The target is CFA/I fimbrial subunit B from Enterobacterales.

Target sequence: MKSNFKVALAAAALVATFSANAAQRDITVTASIDPTVDVTKADGSALPAAVEMQYLPGKGLQAYQEQIKFWSNTENRDLNVSLVSEPSLTDAAGANAIPLSVSVNSKALTTTATPFAYSTTFPGGVTNGSSAMPLVIAQKTPGVITAAGTYSGVVSLVVTQATAPTKE

Starting minibinder, the first template: SLPQYAMRFIPFFADPEARRRFADGLGSPRAQRIYRDNREALAALNAGEISEAEFIRRVREFERKFAEFIRSQ

Co-folded model of the target and the binder:
């Protein structure tokens, strides 16, 4: 039990390790420690720091798929999930882009928040996280990539609680 | 209680050599600064110090800096 809250807070404990704020130095647990929401792999481990999308000749990029959970500290709150930018892979010159699609539980994510209803997301309450749901990152338009090159990009996924309790 | 935000910044690579060069460069001061700035933007949002619009602008700036970092590897 005690190791679980420390594991959940380890990524947020950056302030305790490198703190320049005098008000934060005495209460390490408070400063880094009780996120209201999070996203993990379904087993509770962190999402990968970098992902490879293998190219299959004749077919295109292989989708990245991962079973994930959302975490929340508050019952009866929907989650709002969004991307910071429309995701794409770009070549080294920036001349070509491969648009990507990102979905969670078959809901396509955009820069506009997508609601995840409390009742379907947390059917057993918030204590053990959400139901496991697939995160899928794939080519927006499936198919071969005709412009050769080294392609890379980033997804910035944002999660927050809705401000009002769910009615459903 | 104000809502709090979580963010996950996930780099993707279509080329395994590019992923390897990226991983080799993660210890560099430039890479560390990009990740630190990104974490600080989230912390500022959660502290109520910046608006959601300013947070989005800062993260998009970090995404651009990240793309430049990858290209330099």
């Amino acid at each position: 039990m005690k190791s679980n809250f420390k594991v959940a807070l380890a990524a947020a404990a950056l302030v305790a390790t490198f703190s320049a704020n005098a008000a934060q130095r005495d209460i390490t647990v408070t400063a880094s420690i009780d996120p209201t929401v999070d996203v993990t792999k379904a087993d509770g481990s962190a999402l990968p720091a970098a992902v490879e999308m293998q190219y299959l000749p004749g077919k295109g990029l292989q989708a990245y798929q991962e079973q994930i959970k959302f975490w929340s500290n508050t019952e009866n709150r929907d989650l709002n999930v969004s991307l910071v930018s429309e995701p794409s892979l770009t070549d080294a010159a920036g001349a070509n882009a491969i648009p990507l699609s990102v979905s969670v539980n078959s809901k396509a994510l955009t820069t506009t928040a997508t609601p995840f209803a409390y009742s379907t997301t947390f059917p057993g309450g918030v204590t053990n996280g959400s139901s496991a749901m697939p995160l899928v990152i794939a080519q927006k338009t499936p198919g071969v990539i005709t412009a050769a090159g080294t392609y890379s990009g980033v997804v910035s996924l944002v999660v927050t609680q809705a401000t009002a309790p769910t009615k459903e | 209680s104000l809502p709090q935000y979580a963010m996950r910044f996930i780099p993707f690579f279509a080329d395994p050599e590019a992923r390897r060069r990226f991983a080799d460069g993660l210890g560099s001061p430039r890479a560390q600064r990009i990740y630190r700035d990104n974490r600080e933007a989230l912390a500022a949002l959660n502290a109520g110090e910046i608006s959601e619009a300013e947070f989005i602008r800062r993260v998009r700036e970090f995404e651009r800096k990240f793309a430049e970092f990858i290209r330099s590897q």

Nothing here is measured in an assay: all structures and effects on binding are a model's predictions.

## Variant 1: position 67

Ala67 to Leu, in the binder's third helix, leaves computed binding about the same. Alanine has no steady target contact, whereas leucine rests against target Gly153 and Val154. Elsewhere, binder Arg71 gains a hydrogen bond to target Thr90, and binder Phe12 trades target Tyr64 for Val154. The added contact brings no clear benefit, so the template keeps alanine.

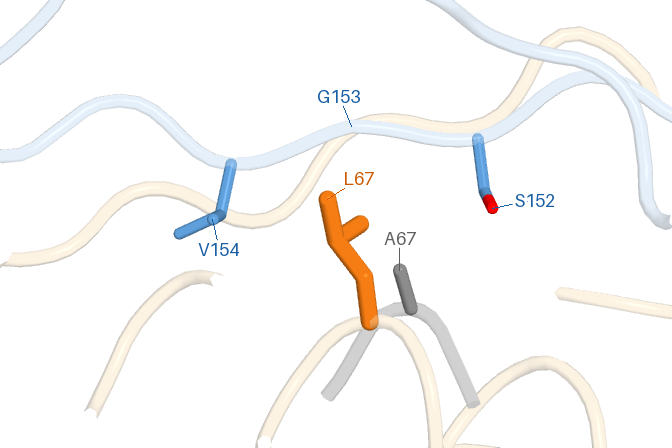
Ala67 to Leu beside target Ser152, Gly153 and Val154, with the old side chain gray, the new one orange and target residues blue. Here and below, any dashes link polar atoms that lie close in one sampled model; the description keeps to bonds found in a majority of the models.

## Variant 2: positions 56 and 71

With Ile56 to Leu and Arg71 to Lys, both in the third helix, the variant is inferior by the score. Position 56 touches target Val84 before and after, and position 71 likewise stays against target Ala92. The contacts do not explain the decline, and neither edit is kept.

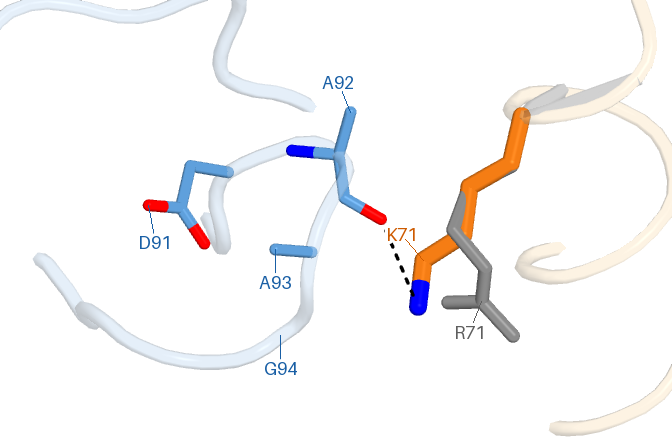
Arg71 to Lys near target Asp91, Ala92, Ala93 and Gly94.

## Variant 3: position 63

Glu63 to Arg, also in the third helix, sends computed binding sharply down. The glutamate hydrogen-bonds to target Ser85 and Ser156 and lies against Val154. Arginine keeps the Ser85 bond and the packing, but exchanges Ser156 for the backbone of Val154. Binder Ala14 also stops packing against target Tyr151. A compact carboxylate probably suits the two serine hydroxyls better than a long, positively charged donor does.

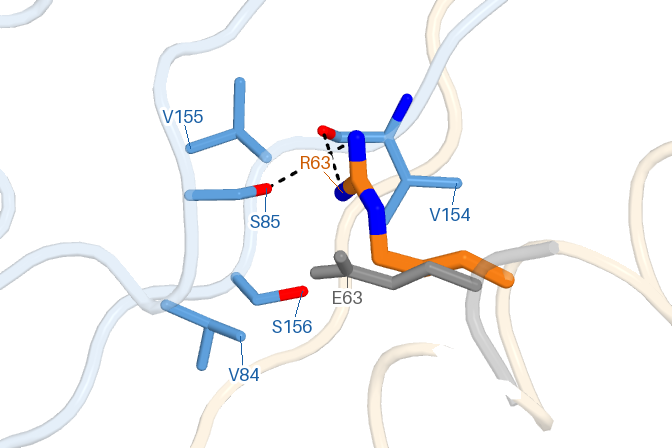
Glu63 to Arg among target Ser85, Val154 and Ser156.

## Variant 4: position 13

Phe13 to Val, in the binder's strand, is inferior to the template by the score. Backbone hydrogen bonds to target Val51 and Met53 survive, but valine does not reproduce the ring's packing against target Ala50 and Ser152. Binder Asp15 also loses touch with target Thr150. Although valine generally suits strands, it seems too short for this site.

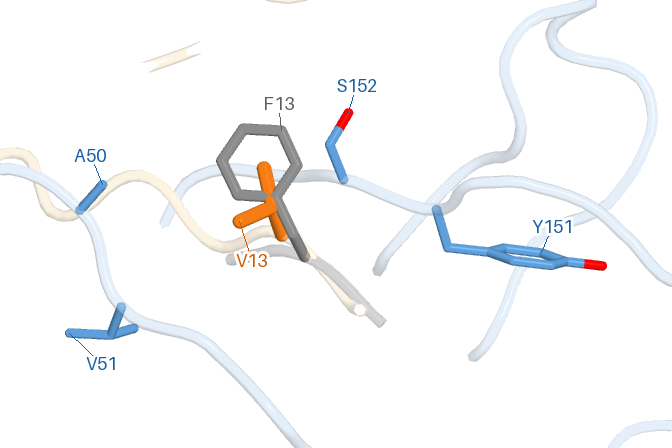
Phe13 to Val with target Ala50, Val51, Tyr151 and Ser152.

## Variant 5: position 6

After Ala6 to Trp, early in the strand, computed binding goes down. Alanine touches target Val37 and pairs through its backbone with Val159. Tryptophan keeps both interactions, spreads over target Asp38, Val39, Leu157 and Val159, and hydrogen-bonds to Asp38.

Meanwhile, binder Arg8 gives up its salt bridge to target Asp38 and its bond to the Val39 backbone, turning to the backbones of target Leu47 and Pro48. Displacing this neighbor may cost more than the indole adds.

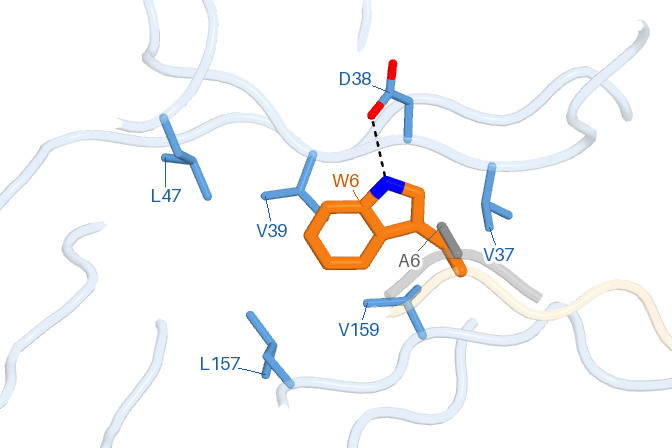
Ala6 to Trp amid target Val37, Asp38, Val39, Leu157 and Val159.

## Variant 6: position 23

Ala23 to Leu, in the first helix, is superior by the score. Alanine makes no lasting contact, but leucine reaches target Ala50, and binder Arg19 now packs against that residue too. The longer nonpolar side chain plausibly helps bury the target's methyl group. This variant becomes the template.

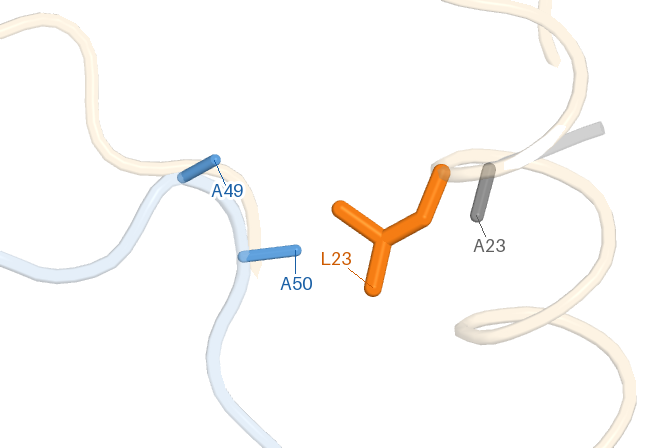
Ala23 to Leu next to target Ala49 and Ala50.

## Variant 7: positions 12 and 13

Combining Phe12 to Tyr with Phe13 to Leu in the strand drives computed binding far down. In the template, Phe12 sits in a hydrophobic pocket that includes target Val51, Met53, Leu89 and Val155, while Phe13 covers target Ala50 and Ser152. The variant cannot be placed reliably on the target, so its contacts are unknown. Burying a hydroxyl at 12 or losing the ring at 13 could each do harm, but the pair cannot separate them.

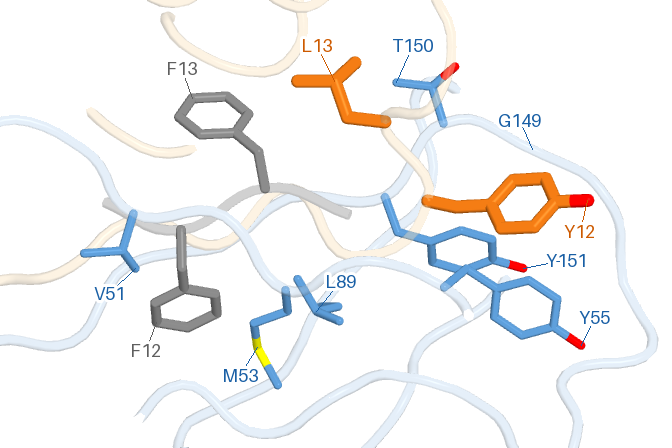
Phe12 to Tyr and Phe13 to Leu, overlaid on the template's pose, near target Val51, Met53, Leu89 and Tyr151.

## Variant 8: position 56

Ile56 to Arg comes out roughly level by the score. Nonpolar contact with target Val84 gives way to hydrogen bonds with target Ser82 and the Leu83 backbone, while binder Arg60 loses its bond to the backbone of target Val84. The gains and losses may cancel, and the template retains isoleucine.

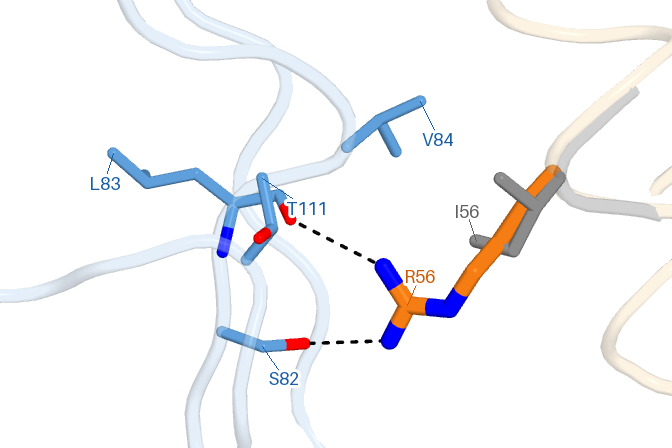
Ile56 to Arg beside target Ser82, Leu83, Val84 and Thr111.

## Variant 9: positions 15 and 59

With Asp15 to Gln in the loop after the strand and Val59 to Ala in the third helix, computed binding goes up. Glutamine stays against target Thr150 and adds hydrogen bonds to the backbones of target Gly149 and Tyr151. Alanine still touches target Val84, now joined by binder Met7 and Glu63, though Met7 leaves target Val158. A few other contacts also change along the strand and loop.

The longer amide may reach the target backbone more easily, and the smaller alanine may let its neighbors close in. Neither edit can take the credit alone, and both enter the template.

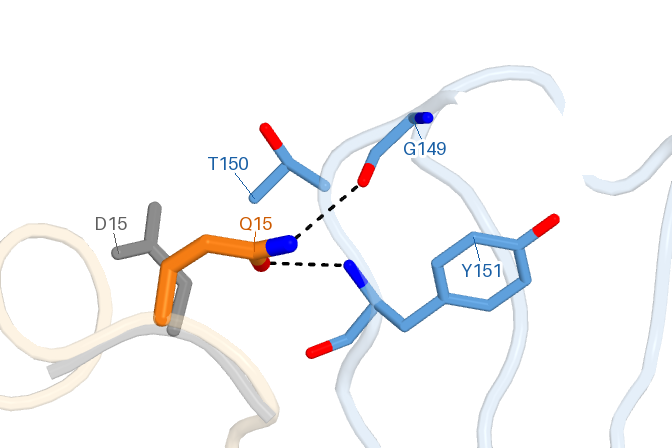
Asp15 to Gln alongside target Gly149, Thr150 and Tyr151.

## Variant 10: position 56

On the template carrying Gln15 and Ala59, Ile56 to Arg is far inferior by the score. Isoleucine here only grazes target Val84. Arginine again bonds to target Ser82 and the Leu83 backbone, and binder Arg60 again loses its bond to target Val84, but this time the binder shifts on the target. Since the same local exchange is neutral in variant 8, its cost appears to depend on the surrounding sequence.

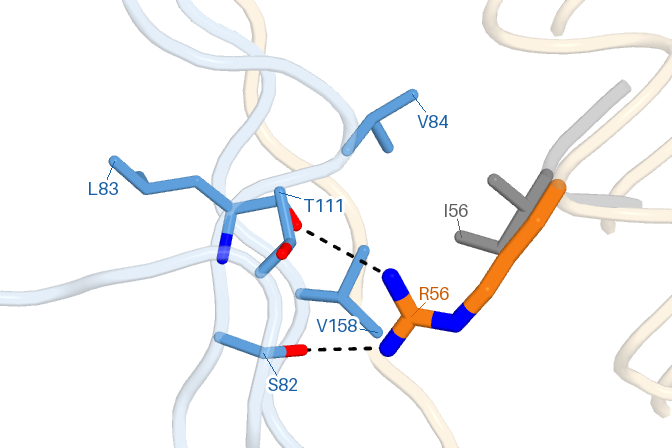
Ile56 to Arg with target Ser82, Leu83, Val84 and Val158.

## Variant 11: position 12

Phe12 to Val makes little difference to computed binding. Valine preserves the packing with target Val51 and Met53 and the backbone bond to Gly153. It touches target Leu89 in place of Tyr64, Ile137 and Val155, while binder Ile10 and Arg19 lose contact with target Leu47 and Glu52, respectively. The pocket apparently accepts a smaller hydrophobic residue, but Phe12 stays in the template.

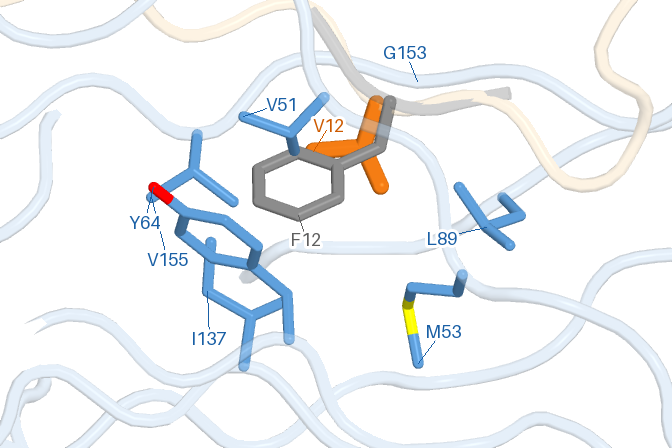
Phe12 to Val among target Val51, Met53, Tyr64, Leu89, Ile137 and Val155.

## Variant 12: position 13

Phe13 to Gly takes computed binding steeply down. Packing against target Ala50 and Ser152 disappears along with the backbone bonds to Val51 and Met53, and glycine pairs with target Tyr151 instead. The binder moves, and at the strand's other end its Gln4 and Tyr5 let go of target Thr160. Removing the ring while loosening the backbone probably unseats the strand.

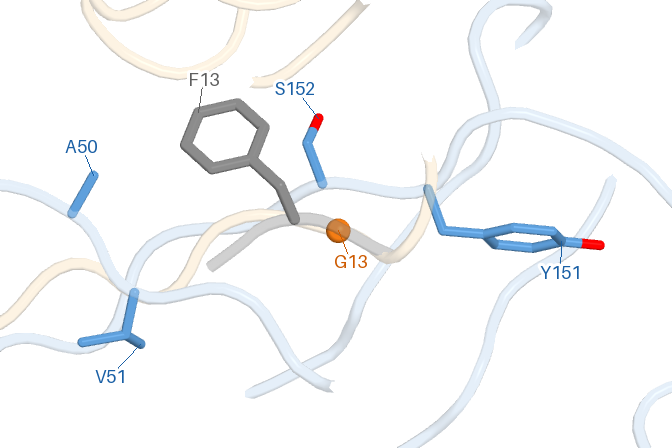
Phe13 to Gly near target Ala50, Val51, Tyr151 and Ser152.

## Variant 13: positions 11 and 46

Pro11 to Tyr in the strand and Asn46 to Tyr in the second helix give a variant that is greatly inferior by the score. Tyr11 keeps the backbone bond to target Val51, adds one to Ala49, and packs against target Val154 instead of Ala49. Binder Gln4 loses its backbone bond to target Thr160 and gains a hydrogen bond to Thr36.

Position 46 has no steady target contact in either form. The cause could be the loss of proline's rigid shape, an effect of Tyr46 on the binder's fold, or both.

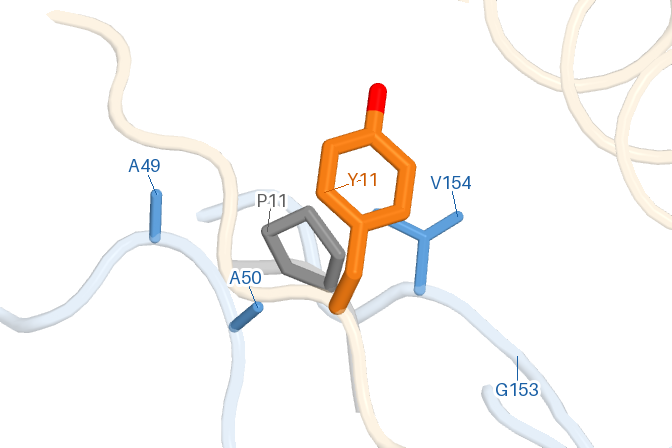
Pro11 to Tyr with target Ala49, Ala50, Gly153 and Val154.

## Variant 14: position 66

Following Phe66 to Leu in the third helix, computed binding goes up. The phenylalanine touches target Val154 in the starting design but has no stable contact in the current template. Leucine settles against that valine, while binder Glu63 ceases to pack there. A branched aliphatic side chain may fit this spot more closely than the ring. The edit is carried forward.

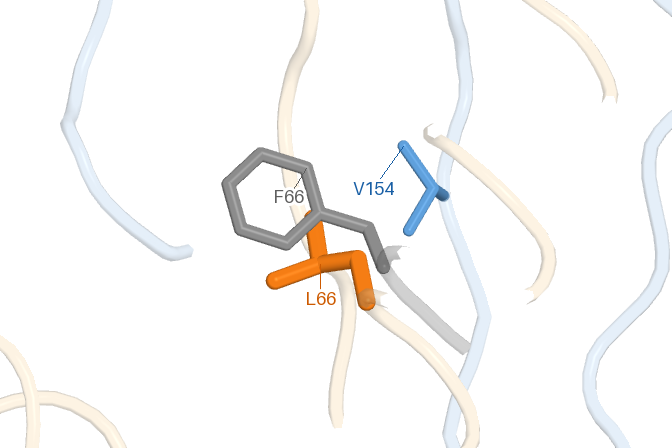
Phe66 to Leu beside target Val154.

## Variant 15: position 12

With Leu66 in place, Phe12 to Val is about even with the template by the score. As before, valine holds target Val51, Met53 and Gly153 and swaps Tyr64, Ile137 and Val155 for Leu89. The repeat supports the view that this pocket does not require an aromatic ring. The template is unchanged.

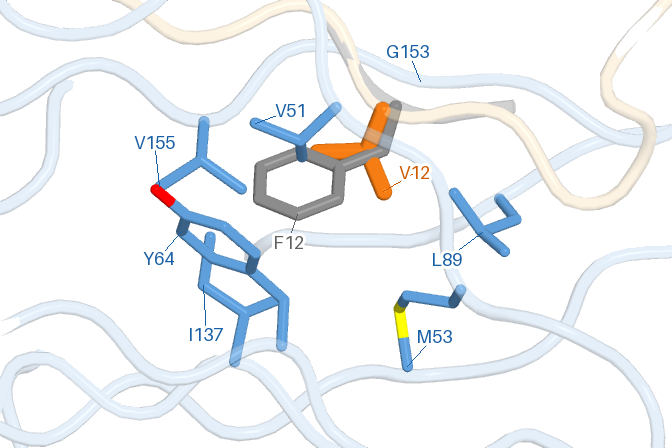
Phe12 to Val surrounded by target Val51, Met53, Leu89, Gly153 and Val155.

## Variant 16: positions 19 and 63

When Arg19 to Lys in the first helix accompanies Glu63 to Pro in the third, computed binding goes down heavily. Lysine still touches target Ala50 and Glu52 but lacks arginine's bond to the Ala50 backbone and its contact with Val51. Proline lies against target Val154 rather than Val84, forfeits the bonds to Ser85 and Ser156, and may distort the helix. The result agrees with variant 3 in suggesting that the serine bonds matter, though either edit could contribute.

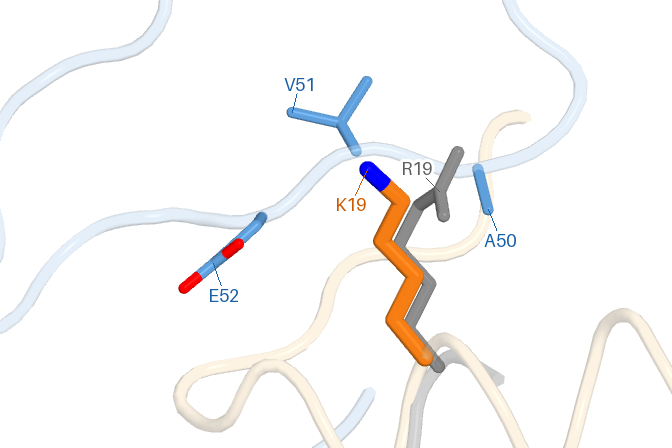
Arg19 to Lys next to target Ala50, Val51 and Glu52.

## Variant 17: positions 13 and 59

Phe13 to Leu together with Ala59 to Ile is inferior by the score, and by a wide margin. Like valine earlier, Leu13 keeps the backbone pairing but misses target Ala50 and Ser152. Ile59 still touches target Val84, while binder Met7 no longer does. Binder Pro16 and Arg19 also lose packing with target Glu52 and Val51, respectively. The missing ring is a likely contributor, possibly compounded by crowding at 59, and neither edit is adopted.

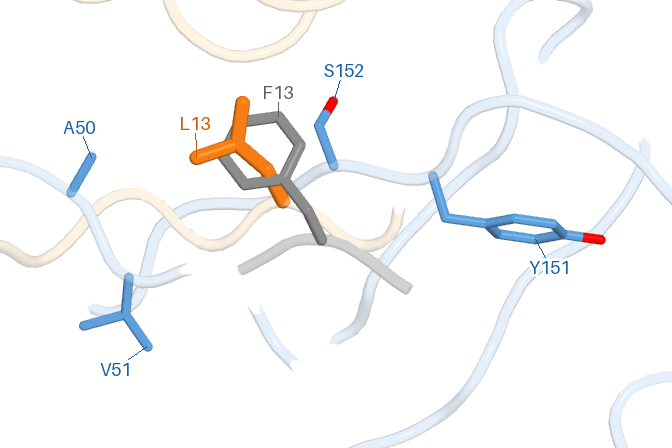
Phe13 to Leu beside target Ala50, Val51, Tyr151 and Ser152.

## The resulting design

The best design overall is variant 14, which carries Asp15 to Gln, Ala23 to Leu, Val59 to Ala and Phe66 to Leu. It is far superior to the start by the score, and its interface is predicted with confidence.

Final sequence: SLPQYAMRFIPFFAQPEARRRFLDGLGSPRAQRIYRDNREALAALNAGEISEAEFIRRAREFERKLAEFIRSQ

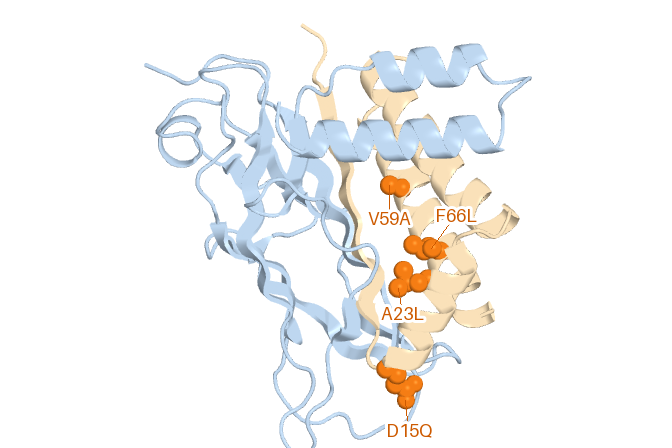
The whole final complex, with the target pale blue, the binder pale orange and side chains that differ from the start as orange spheres.

## What the target wants

The predictions favor a binder strand, residues 4 to 13, whose backbone pairs with the target along Gly153 to Thr160 and at Val51 and Met53. On that strand, they prefer phenylalanine at 13 to cover target Ala50 and Ser152. Position 12 takes a hydrophobic side chain, with phenylalanine and valine about equal. A small residue at 6 leaves binder Arg8 free to form its salt bridge with target Asp38.

From the helices, the favored contacts are Leu23 on target Ala50, Leu66 on target Val154, and Glu63 bridging target Ser85 and Ser156. Binder Gln15 and Ala59 are supported only as a pair, and the glutamine's hydrogen bonds do not persist in the final model.

The predictions argue against valine or glycine at binder position 13, tryptophan at 6 and arginine at 63, and against arginine at 56 once Gln15 and Ala59 are present. Tyrosine at 11 or 12, leucine at 13 and proline at 63 are suspect, but appear only alongside other edits. Overall, predicted binding favors modest nonpolar packing that leaves the strand pairing and its neighboring polar bonds in place.